Designing a minibinder for a DUF397 domain protein

The target is a DUF397 domain-containing protein from Pseudonocardiaceae, possibly just one domain of it.

Target sequence: MEQTPSIDEARATLSAAETDWSKSSFSNGGASGCFEFNFTVPGHVGVRDSKLGNASPVLVFTARELDAMLAGARAGEFDGRIV

Its site includes strand residues such as Phe35, Val47, Leu59 and Phe61, loop residues such as Lys51, Leu52 and Pro57, and helical residues such as Arg11, Glu65 and Met69.

Starting binder, 79 residues: SEANRIPFQEYVLRMNAVFEEAVKNNLTPRQFREMLEKLPPVRATPLEMDTIRDMAMLPAMFVAAVLAEKQKEERAKNQ

In silico complex, binder last:
């Protein structure tokens, strides 16, 4: 069984990543750009701005944090707060 | 005279560190934004400023979502 990397290890790996970035279907919510996601590090997700690509900063979230965000979005909790 | 401005990449690293602290300490979205306001001003192009705005919104939404899930769990235990 693979060990789940620490958040510090995931950040280092994902911040250096230039491949395996995919646009999310969630990018159509009114923001001017799209987010790209990278799932290559177990237990984590990298998020970056598609407009900057490899020059974009990378935010790193755990899978649990992403699940919480997705659950809130599915329930419509953020639809009226996106400006 | 914006001598205190920090580079764009450094600002984003600090923003992510503030996010991690907010989640660890169960801060509210308002508390998270207050911590971000303490960061030095950034040296950024207009495109980079748009990225900062969008990237700040995403961590704030994660903070709110995590807090809401913890509050639901607490109510279920206490009720």
């Amino acid at each position: 069984m693979e060990q789940t990397p620490s958040i510090d290890e995931a950040r280092a790996t994902l911040s250096a990543a230039e491949t395996d970035w995919s646009k999310s279907s969630f990018s159509n919510g009114g923001a001017s750009g799209c987010f790209e996601f990278n799932f290559t590090v177990p237990g984590h997700v990298g998020v970056r701005d598609s407009k900057l690509g490899n020059a974009s900063p990378v935010l790193v979230f755990t899978a649990r944090e992403l699940d919480a965000m997705l659950a809130g979005a599915r329930a419509g909790e953020f639809d009226g707060r996106i400006v | 005279s914006e001598a205190n401005r920090i580079p764009f990449q450094e600002y984003v690293l600090r923003m992510n560190a503030v996010f991690e602290e907010a989640v660890k300490n169960n801060l509210t979205p308002r508390q998270f934004r207050e911590m971000l306001e303490k960061l030095p001003p950034v040296r950024a192009t207009p495109l980079e400023m748009d990225t900062i705005r969008d990237m700040a919104m995403l961590p704030a939404m994660f903070v709110a979502a995590v807090l809401a899930e913890k509050q639901k769990e607490e109510r279920a235990k206490n009720q």

Every structure and binding effect here, however plausible, is a prediction and not a measurement. Each mutant is made from the working design, the best so far, and compared with it. Replacements are always in the binder, and the residues they contact belong to the target.

1. The first mutant carries F62H and E69N, both in helix 3. The starting binder has no reliable pose, so its contacts are unknown. Introduce the pair and what you get is a predicted decline in binding. The mutant cannot be placed either, leaving the cause open.

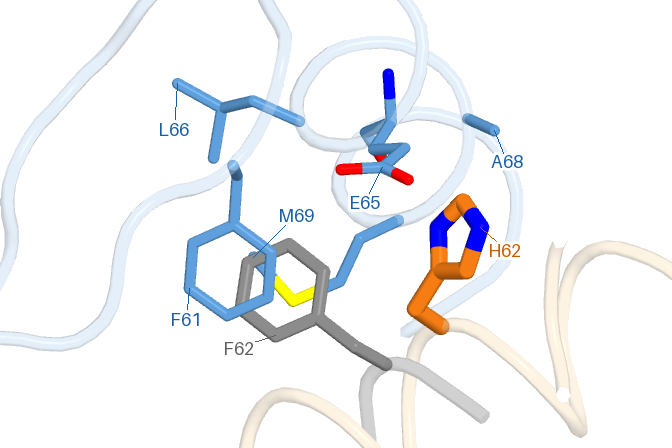
F62H near target Phe61, Glu65 and Met69, with the old side chain gray, the new one orange and the target's residues blue. Dashes in these pictures mark polar contacts in a single prediction; a bond that most other predictions lack is treated as absent in the text.

2. F62L and A65R also alter helix 3, whose partners are still undefined. Against the working design, this mutant is expected to lose on binding. Arginine adds bulk and charge, but without a pose we cannot blame it.

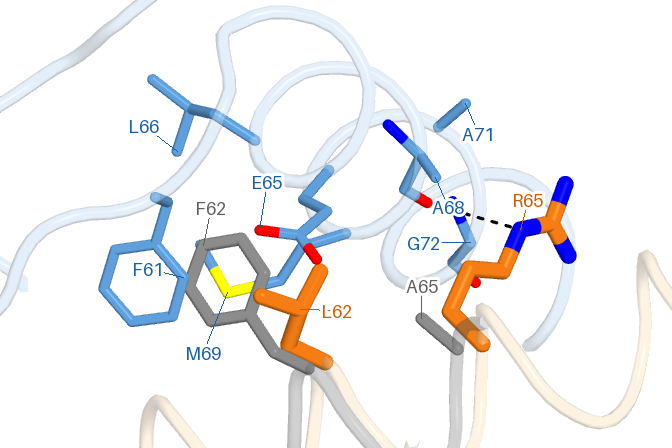
F62L and A65R near target Phe61, Glu65, Ala68 and Met69.

3. N16D in helix 1 and A65G in helix 3 change residues with no known contacts. As a result, predicted affinity roughly holds, and neither is kept. A pose does emerge: Asp16 forms a salt bridge with target Arg11, while Gly65 only grazes Ala68, Met69 and Phe78.

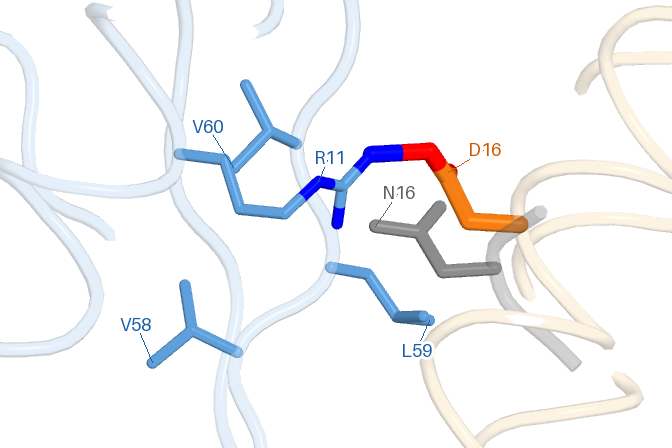
N16D near target Arg11, Leu59 and Val60.

4. D50F and L58E swap charged and hydrophobic character at two helix 3 positions, again with no known partners. The binder carrying them is predicted to underperform the working design. No dependable pose appears to explain why.

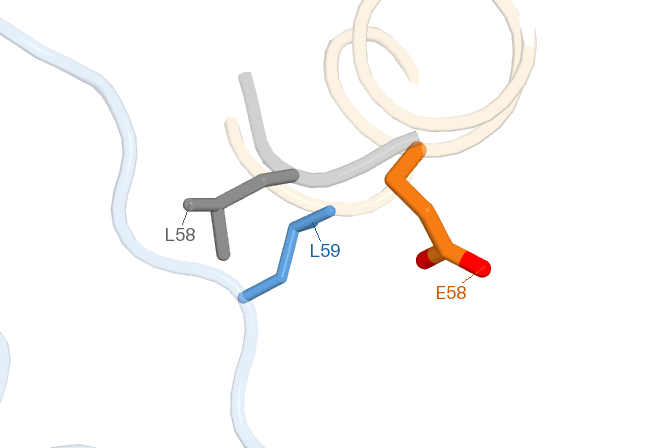
L58E near target Leu59.

5. F8L and F19Y replace two helix 1 phenylalanines whose contacts are unknown. Given both, the binder is predicted to bind better, and it becomes the working design. Leu8 rests on target Pro57, while Tyr19 lies against Phe61 and Glu65 and hydrogen-bonds to the latter. Tyrosine plausibly suits this spot by offering a ring to one neighbour and a hydroxyl to the other, though Leu8 may share the credit.

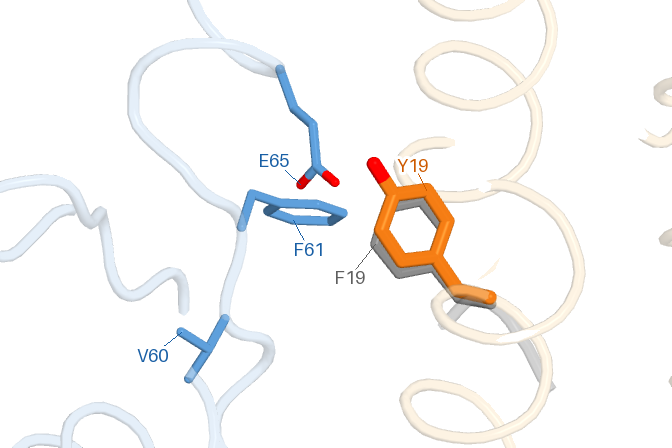
F19Y near target Val60, Phe61 and Glu65.

6. Next come L13F, E20N, E48K and L58W. Leu13 touches target Arg11, Glu20 salt-bridges to it and touches Ile7, Glu48 brushes Leu52, and Leu58 sits on Phe35 and Val47. The predicted verdict is a severely impaired binder, with no reliable pose. Tryptophan may be too large for the hydrophobic patch at position 58, and the salt bridge is forfeited too.

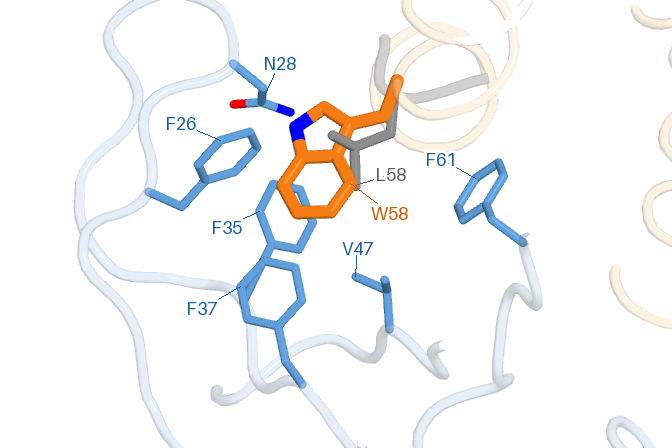
L58W near target Phe35, Val47 and Phe61.

7. This mutant combines Q9Y, L47I, T51N and E73W. Gln9 contacts target Pro57 and the Ala55 backbone, Leu47 touches Lys51 and Leu52, Thr51 touches Leu52 and hydrogen-bonds to Asp49, and Glu73 pairs with Arg64. Introduce all four and you get a steep decline in predicted binding. The pose dissolves, perhaps because several contacts are disturbed at once.

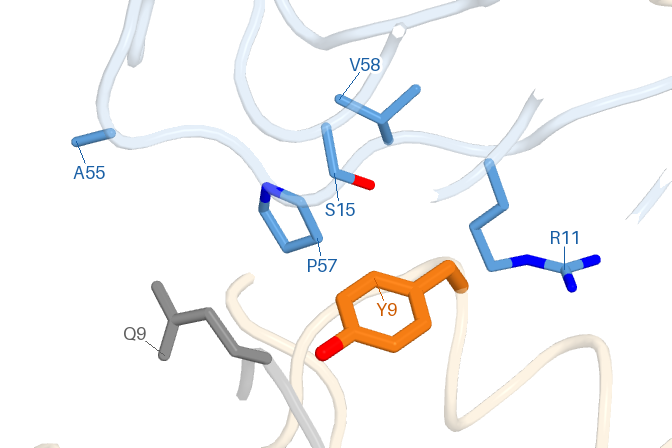
Q9Y near target Ala55, Pro57 and Val58.

8. Now take L13F, F62L, E69L and E73D. Leu13 meets target Arg11, Phe62 covers Phe61, Glu65, Leu66 and Met69, Glu69 touches Ala68, and Glu73 pairs with Arg64. Against the working design, this mutant is expected to tie on binding, and it is set aside. Phe13 and Leu69 keep their partners, Leu62 retains only Phe61 and Met69, and the shorter Asp73 loses the salt bridge. Binder Leu58 gains contact with Phe61 and Met69, which may compensate.

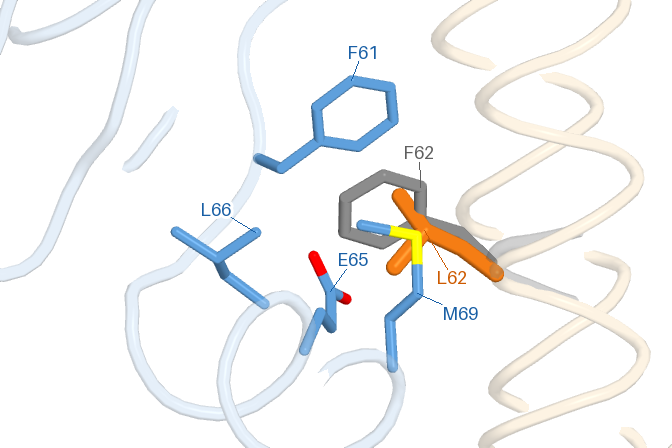
F62L near target Phe61, Glu65, Leu66 and Met69.

9. The replacements are N16V, Y19N, A65V and E73R. Asn16 hydrogen-bonds to target Arg11 and the Val60 backbone, Tyr19 engages Phe61 and Glu65, Ala65 touches Ala68 and Met69, and Glu73 pairs with Arg64. As a result of these changes, predicted affinity falls sharply and the pose is lost. Possible reasons abound: valine's side chain cannot hydrogen-bond, asparagine lacks the ring, and Arg73 would face another arginine.

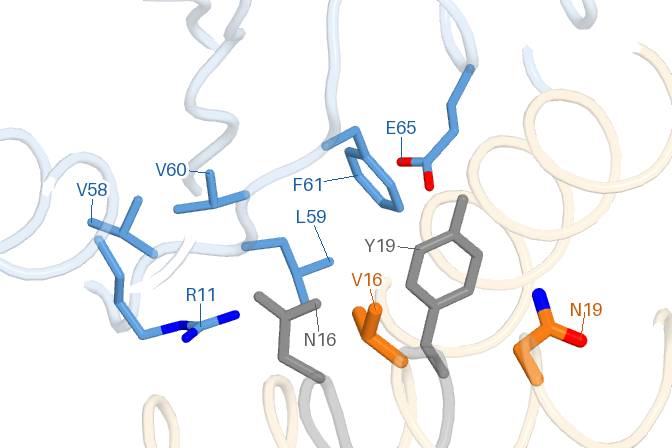
N16V and Y19N near target Arg11, Val60, Phe61 and Glu65.

10. Consider Q9E, E20Q, V23A and E69M. Gln9 contacts target Ala55 and Pro57, Glu20 meets Ile7 and Arg11, Val23 skims Glu65, and Glu69 touches Ala68. This binder is predicted to underperform the working design, and it has no trustworthy pose. Neutralising Glu20 removes its salt bridge to Arg11, one possible cost.

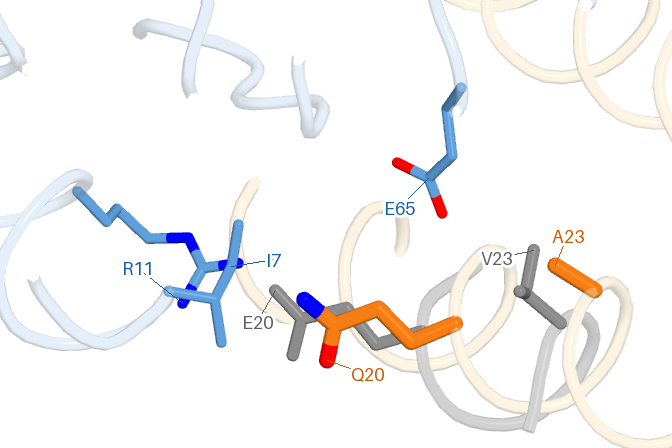
E20Q and V23A near target Ile7, Arg11 and Glu65.

11. L13M and Y19L change the residue against target Arg11 and the one spanning Phe61 and Glu65. Given these, the binder is expected to bind far worse. No pose survives. Since position 13 accepts phenylalanine in mutant 8, losing tyrosine's ring and hydroxyl is the likelier cause.

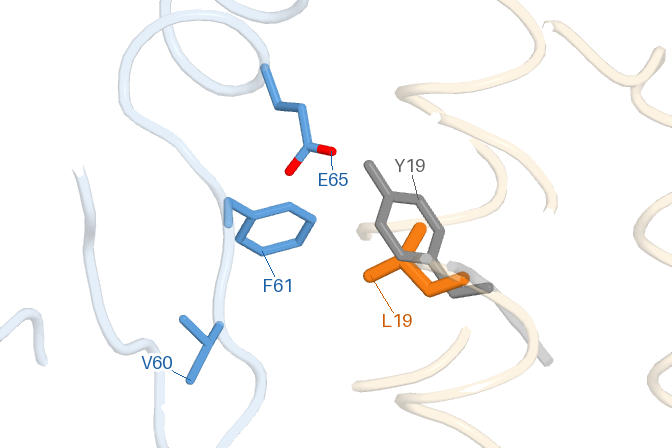
Y19L near target Val60, Phe61 and Glu65.

12. Here we have L8V, D54Y, M55Q and M57Q. Leu8 touches target Pro57, Asp54 touches Phe35 and salt-bridges to Lys51, Met55 lies on Pro57 and Leu59, and Met57 has no steady partner. The computed verdict is a badly impaired binder that cannot be placed. Losing the charge at 54 and putting a polar amide on a hydrophobic surface at 55 could both contribute.

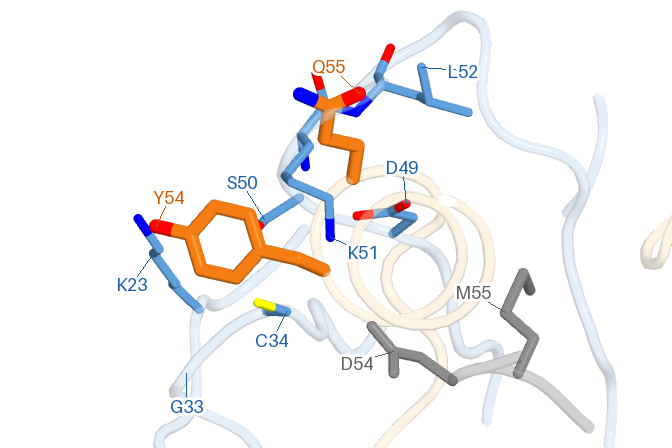
M55Q and D54Y near target Gly33, Asp49 and Lys51.

13. This mutant has N16Q, L47E, T51V and P59A. Asn16 contacts target Arg11, Leu59 and Val60, Leu47 touches Lys51 and Leu52, Thr51 meets Asp49 and Leu52, and Pro59 rests on Leu59 and Phe61. Introduce them and you get a large predicted improvement in binding, so all four are carried forward. Gln16 keeps the hydrogen bond to the Val60 backbone, Glu47 lies against Lys51, and Val51 keeps both partners without threonine's hydrogen bond. Ala59 makes little contact, but binder Met55 now reaches Phe35 and Arg48, and Met15 reaches Leu59. Removing a proline may let helix 3 settle more snugly, although no replacement is tested alone.

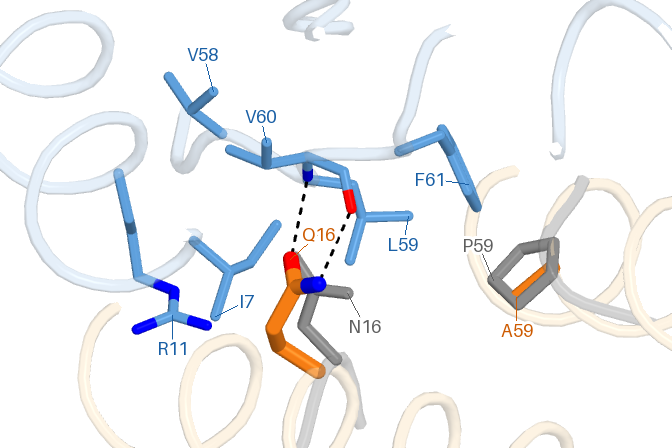
N16Q and P59A near target Arg11, Leu59, Val60 and Phe61.

14. Next are P7S, Q9L, L13A and M61Q. Pro7, in a loop, has no steady partner, Gln9 touches target Pro57, Leu13 touches Arg11, and Met61 meets Met69 and Phe78. Against the working design, this mutant is expected to win on binding, and it takes that design's place. Ser7 stays free, Leu9 lies on Pro57, Ala13 only grazes Arg11, and Gln61 keeps just Met69. Leucine may suit the nonpolar proline ring, and a new hydrogen bond from binder Gln16 to Arg11 may also help.

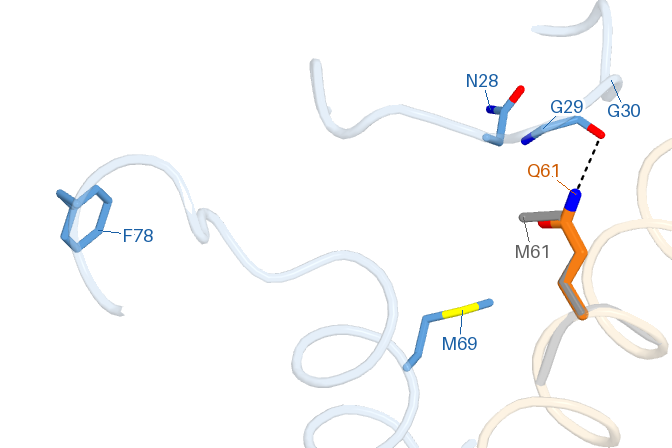
M61Q near target Met69 and Phe78.

15. Now try V12N, A13E, Y19R and M55F. Val12 covers target Pro57 and Leu59, Ala13 grazes Arg11, Tyr19 engages Phe61 and Glu65, and Met55 spans Phe35, Arg48, Pro57 and Leu59. As a result of the four replacements, predicted affinity drops greatly. Yet Arg19 salt-bridges to Glu65, Asn12 hydrogen-bonds to the Val58 backbone, and Phe55 adds contact with Val58. These gains may not repay the losses: position 12 leaves Leu59, Leu9 leaves Pro57, and Gln16 loses its bond to Arg11. New contacts alone are a poor guide.

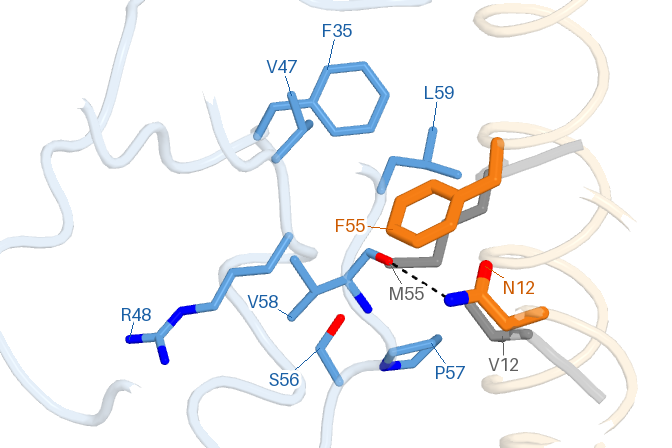
M55F and V12N near target Phe35, Pro57, Val58 and Leu59.

16. This mutant carries A13L, L58Y, F62Q and V66G. Ala13 grazes target Arg11, Leu58 sits on Phe35, Val47 and Phe61, Phe62 covers Phe61, Glu65, Leu66 and Met69, and Val66 touches Glu65. The resulting binder is predicted to fall far short of the working design, with no dependable pose. Tyrosine may crowd the patch at 58, glutamine gives up hydrophobic surface, and glycine can loosen a helix.

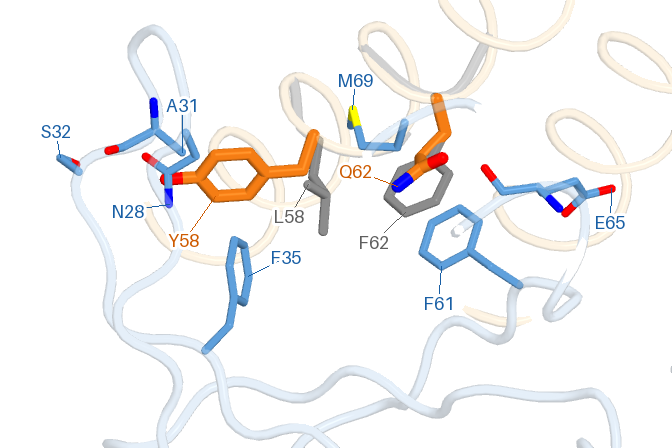
L58Y and F62Q near target Phe35, Phe61, Glu65 and Met69.

17. Take Y19K, V23E, E47Y and M55A. Tyr19 engages target Phe61 and Glu65, Val23 skims Glu65, Glu47 touches Lys51, and Met55 spans Phe35, Arg48, Pro57 and Leu59. Given this set, the binder is predicted to bind much worse. The pose vanishes, plausibly because alanine cannot fill methionine's space and lysine lacks tyrosine's ring.

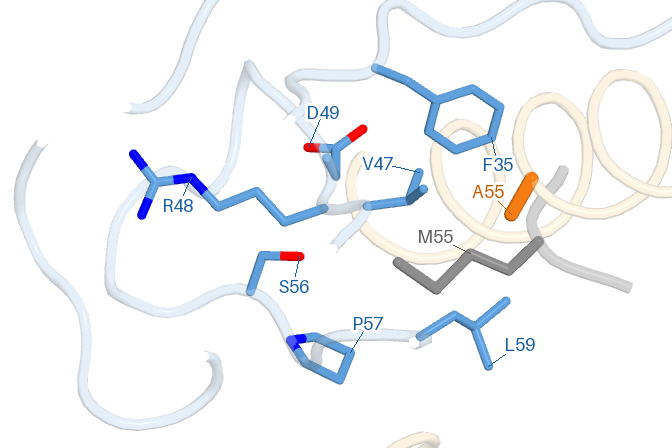
M55A near target Phe35, Arg48, Pro57 and Leu59.

18. M55F and A65G change the methionine lying across target Phe35, Arg48, Pro57 and Leu59, and the alanine touching Met69. The predicted verdict is a severely impaired binder, without a reliable pose. M55F also appears in mutant 15, suggesting that a rigid ring fits less well than flexible methionine, but glycine may weaken the helix as well.

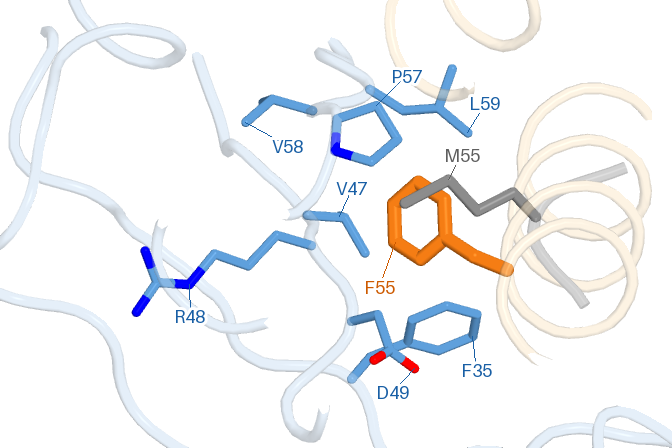
M55F near target Phe35, Val47, Pro57 and Leu59.

The best design is mutant 14, which accumulates F8L, F19Y, N16Q, L47E, T51V, P59A, P7S, Q9L, L13A and M61Q. It has a well-defined modelled interface and is predicted to bind far better than the start.

Final sequence: SEANRISLLEYVARMQAVYEEAVKNNLTPRQFREMLEKLPPVRATPEEMDVIRDMAMLAAQFVAAVLAEKQKEERAKNQ

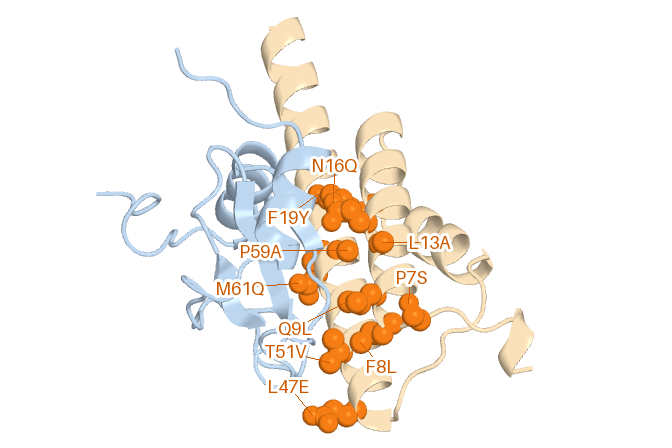
The final complex, with the target pale blue, the binder pale orange and side chains that differ from the start as orange spheres.

What does this target want? The predictions favor two helices covering its hydrophobic surface, with the caution that replacements were always tested in groups. In binder helix 1, they favor aliphatic residues at 8, 9 and 12 around target Pro57, and Met15 on Leu59. Gln16 supplies hydrogen bonds to Arg11 and the Val60 backbone, and Tyr19 serves both Phe61 and Glu65.

In binder helix 3, they favor flexible Met55 and aliphatic Leu58 over the target's strands, alanine rather than proline at 59, and a hydrophobic residue at 62 against target Phe61 and Met69. Val51 covers target Leu52, while acidic residues at 47 and 73 lie beside target Lys51 and Arg64. Position 13 appears more forgiving.

The predictions discourage replacing binder Tyr19 or Met55, putting an aromatic or charged residue at 58, and making 12 or 62 polar, since every mutant that does so is computed to bind worse.